# Reading a nanobody interface with a fatty-acid binding domain

The starting design is a 124-residue nanobody that sits against strands, loops and a helical patch of its target, a lipocalin/cytosolic fatty-acid binding domain-containing protein from Obtectomera.

Starting nanobody: QVQLVESGGGLVQTGDSLRLSCAASGRTSSIYVMGWFRQAPGKERELVAAIDIRTKSLYYADFAKGRFTISRDNAKNMLYLRMSSLKPEDTAVYYCAAATKGPPELRPEEFEYWGQGTQVTVSS

Target, possibly one domain of the full protein: MAYLGKQYKYVRSENFEEFVNSCGLSEEQAKGYINFKPCQKLMKDGDRYVYTTTSDQWNRELVFKSGVEFDERIGDFDSKTVITVDGNVMTQVQKFDDGKVITFKREFNGNDLVVTITNSSWDGVAKRFYKV

Predicted structure:
Amino acid sequence: MAYLGKQYKYVRSENFEEFVNSCGLSEEQAKGYINFKPCQKLMKDGDRYVYTTTSDQWNRELVFKSGVEFDERIGDFDSKTVITVDGNVMTQVQKFDDGKVITFKREFNGNDLVVTITNSSWDGVAKRFYKV
Amino acid sequence: QVQLVESGGGLVQTGDSLRLSCAASGRTSSIYVMGWFRQAPGKERELVAAIDIRTKSLYYADFAKGRFTISRDNAKNMLYLRMSSLKPEDTAVYYCAAATKGPPELRPEEFEYWGQGTQVTVSS
């Protein structure tokens, strides 16, 4: 997997502010998400993955197994989350208590990363673009 | 109500290691993020490290990465910060903090519960 270990830097977004506004967040939380432009890196460690995000304020490391559900809390919302890695595609599905489903589909194509974002309660599609 | 009590601060020399502890008690089931903040004289309170209780994700400020390790003892409701290679600029009051909100916001105003703070002084 040639994309493993590469650090993908934020380039631009399409419809991301509209997506964030669809999520029912407070104004302050929404501003935080809109301004959040971390670098991303995915590593494999045996049967687990290490997903690293890096911003000017902090560095995050998340260890997960592909296809194994775990609990998340995003702002004031609880999610049952599954992250699946299949080839060059990493798909994160967040299922919230109110029935909302948010999906992040990360497609690693060489030096390019495209993240496609949907929300079951919103009829648009957002994209975020990254490169090595 | 959640109570947080820090311990382990003190005066140390450059290059030393120190472990801070935070005992959590009360209604801890609502806690989602626990972390350490620090405040040096004349500066704003800043994140040092945090742990997401459910995902086990670890968060570190740039100055802490590679030198500081956050860990949690689930059975004892204890949060730890092991600090190594301490420098004079690490001198600050260190606070244990807890939040019921999840990331990505780890600013001080997102944390509902705070300890009293423990002084760490690193001499040259």

Numbering is sequential along each chain, with no antibody scheme. In and just after CDR2, binder L58 and Y60 pair backbones with target E61 and N59. CDR3 spans target R73 to D76 and reaches target Y33, while binder L47, Y59 and L106 gather around target W58.

All structures and binding changes here are computed predictions, with no measurement to confirm them. Each trial is compared with the baseline, the best design up to that point.

## S57→M + P103→W

Is this pair an upgrade? No, it is a predicted downgrade. Binder S57 packs and hydrogen-bonds with target R60, and the backbone of binder P103 bonds to target Y33. The variant cannot be placed reliably. Added bulk may be responsible, at either position. The starting design remains the baseline.

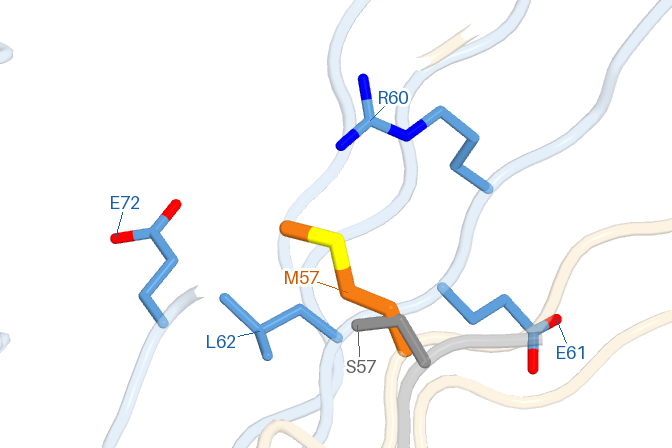
S57→M beside target R60, E61, L62 and E72, with the old side chain gray, the new one orange and target residues blue. Here and below, any dashes link polar atoms that lie close in one sampled model; the text counts only contacts that most of the models share.

## E105→Y

Is E105→Y something I'd regret ordering? No, predicted binding improves greatly. Binder E105 only grazes target G32 and Y33, whereas tyrosine lies against target Q29 and Y33 and hydrogen-bonds to the Q29 backbone. Binder P103 also gains a backbone bond with target G75, and binder P104 meets target W58. The ring plausibly helps seat this version of CDR3 on the helical patch. Y105 joins the baseline.

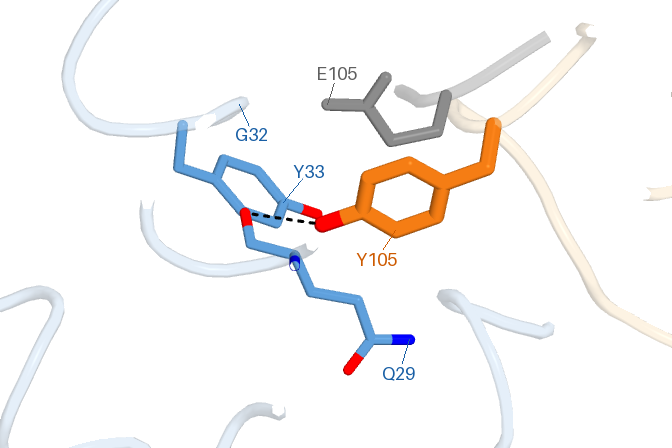
E105→Y with target Q29, G32 and Y33.

## P103→Q + Y105→I

Is this variant predicted to strengthen or weaken binding? It is predicted to weaken it sharply. In the baseline, binder P103 pairs backbones with target G75, and binder Y105 engages target Q29 and Y33. No dependable pose emerges for the variant. Losing proline's rigidity or introducing a branched side chain could unsettle the loop. Neither substitution is kept.

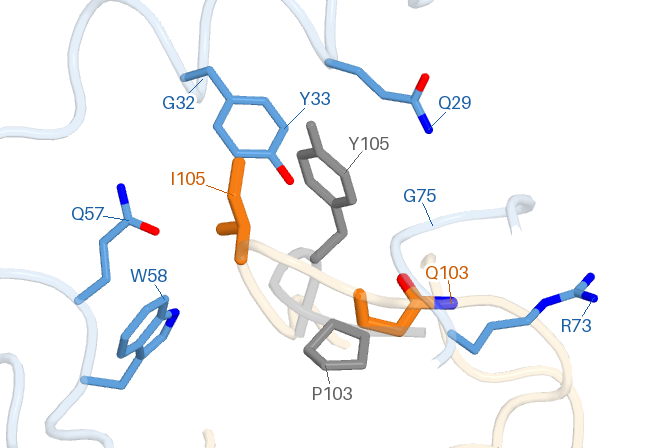
P103→Q + Y105→I laid onto the earlier pose, near target Q29, Y33, W58 and G75.

## A99→I

Does A99→I raise, lower or preserve binding? It lowers predicted binding considerably. Binder A99 has no consistent target contact, and the variant's placement is uncertain, so contacts do not explain the loss. Perhaps isoleucine crowds the base of CDR3. Alanine stays.

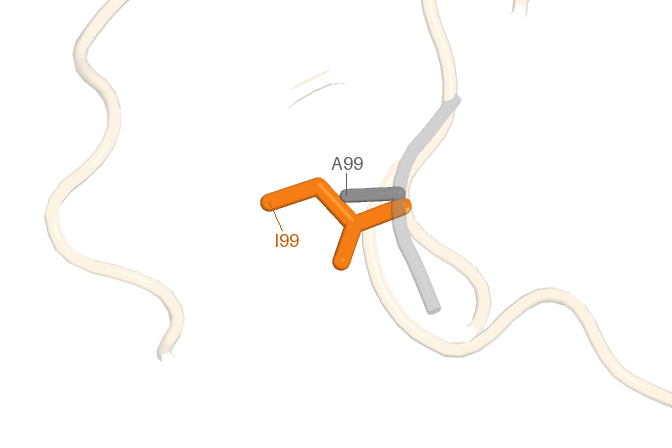
A99→I laid onto the earlier pose, with no target residue close enough to draw.

## L58→E + G102→Y

Is this combination an upgrade? No, it is a large predicted downgrade. Binder L58 and G102 form backbone hydrogen bonds with target E61 and G75, respectively, and the variant finds no convincing fit. Glutamate might be repelled by target E61, or tyrosine might lack room where glycine lay. The baseline stands.

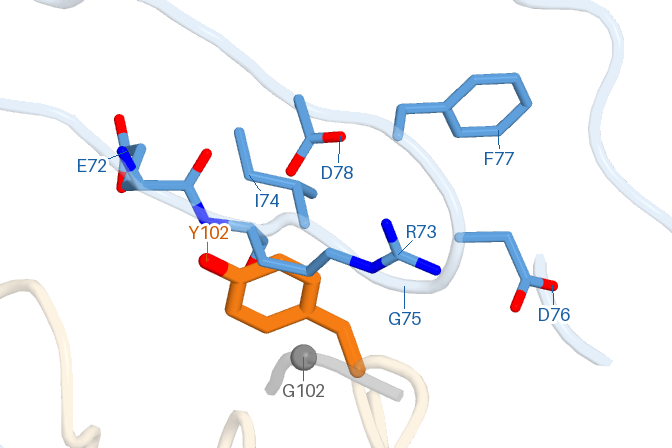
G102→Y laid onto the earlier pose, beside target E72 through D78.

## S57→A + G102→S

Would I regret ordering this pair? No, it improves predicted binding. Binder A57 gives up serine's hydrogen bond to target R60 but rests against both R60 and L62. Binder S102 trades glycine's backbone bond with target G75 for a hydrogen bond to the target R73 backbone, and packs against R73 and G75.

Binder Y105 now engages target G32. Binder K101, P103 and P104 lose contacts with target D76, G75 and W58, respectively, and binder R54 comes near the like charge of target R73. Small side chains seem to suit both sites, though neither earns the credit alone. Both carry forward.

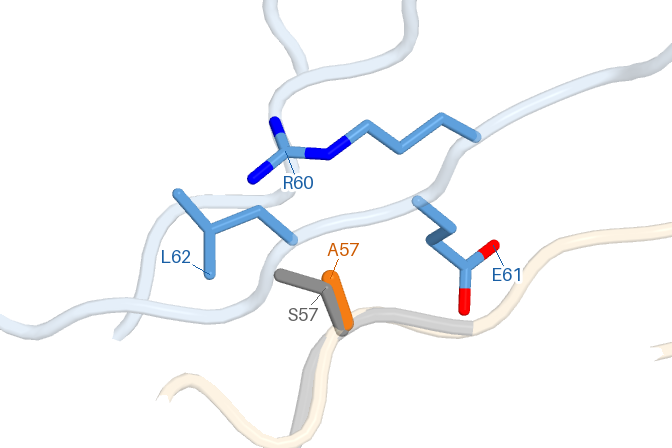
S57→A with target R60, E61 and L62.

## Y32→E + A57→L

Should this variant strengthen or weaken binding? It is predicted to weaken it greatly. Binder Y32 packs and hydrogen-bonds with target R73, while binder A57 fits against target R60 and L62. An acid near arginine sounds attractive, yet no trustworthy arrangement results. The missing ring or leucine's bulk may outweigh any attraction. Both substitutions are dropped.

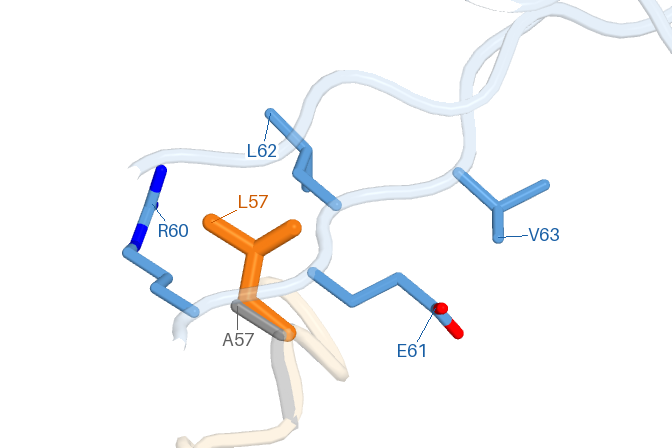
A57→L laid onto the earlier pose, beside target R60 through V63.

## Y105→E

Does this reversal raise, lower or preserve binding? It roughly preserves predicted binding. Binder E105 loses tyrosine's packing and hydrogen bond at target G32 but keeps the bond from its own backbone to target W58. Meanwhile, binder K101 gains packing and a salt bridge with target D76, which may compensate. Tyrosine's earlier advantage therefore appears to depend on the surrounding sequence. The baseline retains Y105.

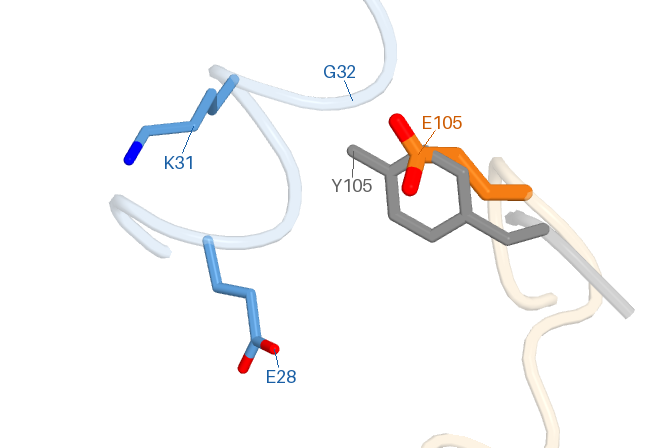
Y105→E with target E28, K31 and G32.

## S102→N + R107→H

Is this pair an upgrade? No, it is a steep predicted downgrade. In the baseline, binder S102 nestles against target R73 and G75, and binder R107 forms a salt bridge with target E28. In the variant the nanobody shifts: its N102 hydrogen-bonds to target R12 and E14, and its H107 to target D112. Binder Y32, L47 and T55 lose contacts with target R73, W58 and F70, respectively. The new bonds apparently cannot repay the disruption, and the baseline is unchanged.

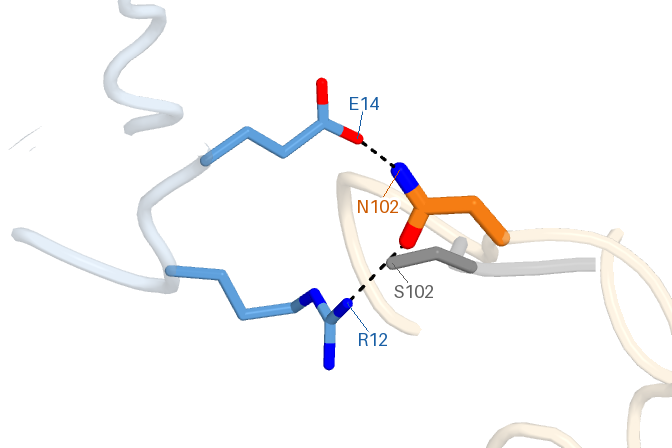
S102→N near target R12 and E14, with the old binder laid onto the new pose.

## T100→R + P103→S

Is this an order I'd regret? No, computed binding improves. Neither original residue holds a steady target contact in this baseline. Binder R100 bonds to target R73 through its own backbone, while binder S103 merely brushes target Y33.

The benefit may be indirect. Binder K101 gains packing and a salt bridge with target D76, and binder P104 settles against target G32, although binder Y32 loses its hydrogen bond to target R73 and binder R107 its bridge to target E28. Both substitutions enter the baseline.

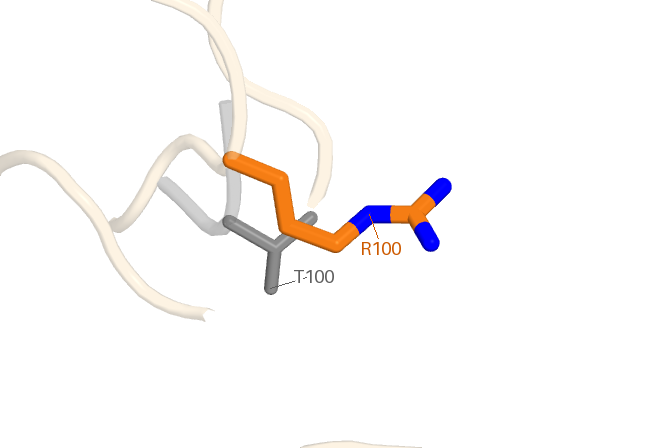
T100→R, with no target residue close enough to draw.

## T55→N + K101→R

Is this variant expected to strengthen or weaken binding? It is expected to strengthen it. Binder T55 lies against target F70 and E72, whereas asparagine touches target L62 and hydrogen-bonds to the target D71 backbone. Binder R101 keeps lysine's packing and salt bridge with target D76 and also reaches target G75. Binder R54 loses packing with target E72. The new hydrogen bond, arginine's broader tip or both could explain the gain. The pair is kept.

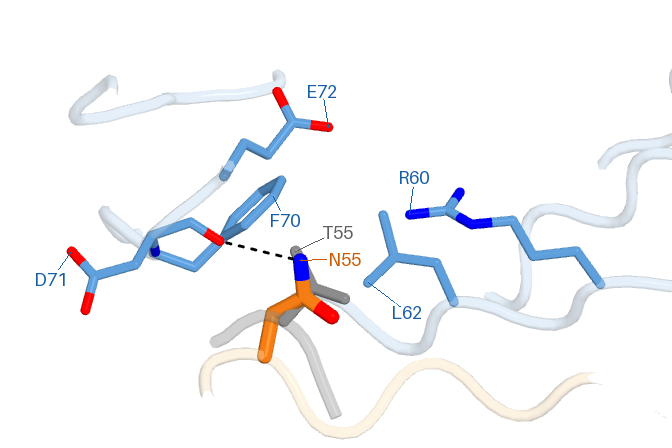
T55→N with target R60, L62, F70, D71 and E72.

## R54→F

Does R54→F raise, lower or preserve binding? It lowers predicted binding drastically. Binder R54 leans on target D71 and forms a salt bridge with target D78, despite the nearby positive target R73. With phenylalanine, no reliable pose is found. This lone substitution suggests that the charge pairing is worth more than relief from repulsion. R54 stays.

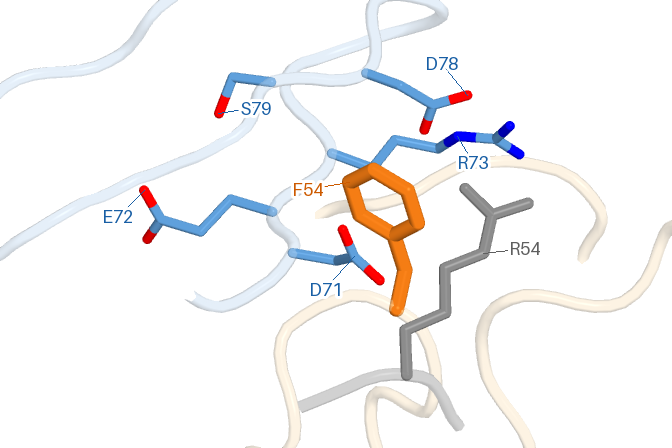
R54→F laid onto the earlier pose, near target D71, R73 and D78.

## Y32→R + P104→N

Is this combination an upgrade? No, it is a major predicted downgrade. Binder Y32 rests on target R73, and binder P104 tucks against target G32, Y33 and F36. The variant's position is unresolved. Arginine could repel target R73, while asparagine may suit the aromatic patch poorly. Neither is adopted.

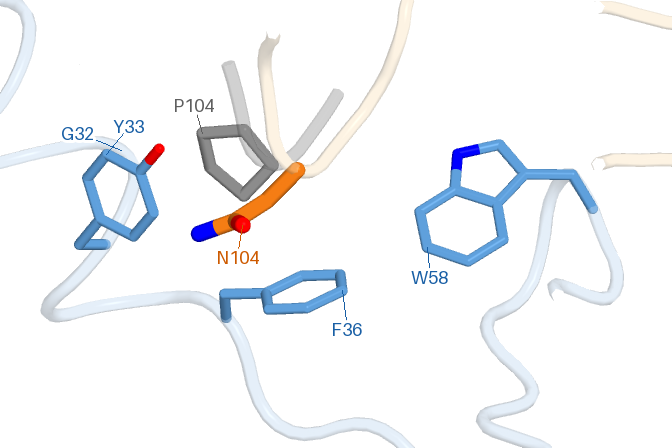
P104→N laid onto the earlier pose, with target G32, Y33, F36 and W58.

## L58→K + S102→Y

Would I regret ordering this variant? Probably, since predicted binding gets much worse. Binder L58 pairs backbones with target E61, and binder S102 packs and hydrogen-bonds along target R73 to G75. The new contacts cannot be assigned with confidence. Crowding at binder position 102 is again plausible, but both tyrosine trials also put a charge at binder position 58, so the causes remain entangled. The baseline holds.

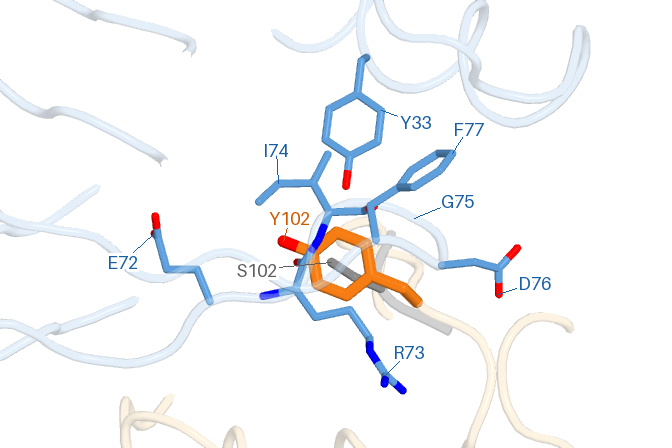
S102→Y laid onto the earlier pose, near target Y33 and E72 through F77.

## Y59→F + P104→Y

Is this pair predicted to strengthen or weaken binding? It is predicted to weaken it severely. Binder Y59 packs against target W58 and R60 and hydrogen-bonds to R60, while binder P104 fits against target G32, Y33 and F36. The variant has no well-defined placement. Phenylalanine lacks the hydroxyl, and tyrosine may overfill proline's site, so either could be at fault. Neither carries forward.

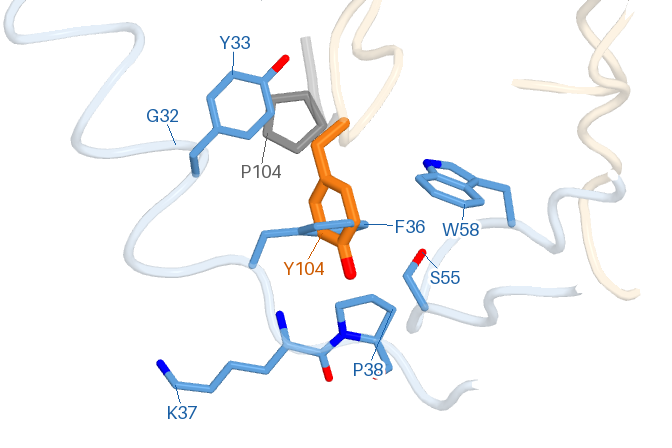
P104→Y laid onto the earlier pose, near target G32, Y33, F36 and W58.

## What this target wants

The best design carries T55→N + S57→A + T100→R + K101→R + G102→S + P103→S + E105→Y. Its interface is modelled with confidence, and its predicted binding is far better than the starting design's.

Final nanobody: QVQLVESGGGLVQTGDSLRLSCAASGRTSSIYVMGWFRQAPGKERELVAAIDIRNKALYYADFAKGRFTISRDNAKNMLYLRMSSLKPEDTAVYYCAAARRSSPYLRPEEFEYWGQGTQVTVSS

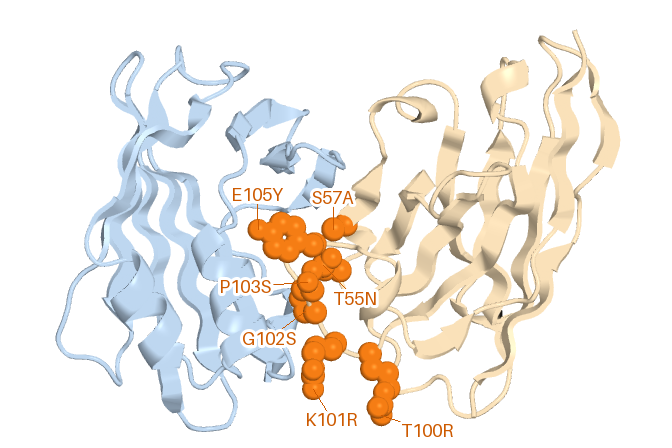
The final complex, with the target pale blue, the binder pale orange and side chains that differ from the start as orange spheres.

Along the target's strands, the predictions favor backbone pairing through binder L58 and Y60, a small residue at binder position 57, and arginine at 54 facing target D78. Binder N55 offers a hydrogen bond nearby, while binder L47, Y59 and L106 supply hydrophobic surfaces for target W58.

Around target R73 to D76, they favor keeping binder Y32, with a positive side chain at binder position 101 and a small one, such as serine, at 102. On the helical patch they favor retaining binder P104, while the value of binder Y105 depends on context.

The clearest substitutions to avoid are R54→F and A99→I, each tested alone. Paired trials argue more tentatively against bulk at binder positions 57 and 102, charge at 32 and 58, and replacing binder Y59 or P104.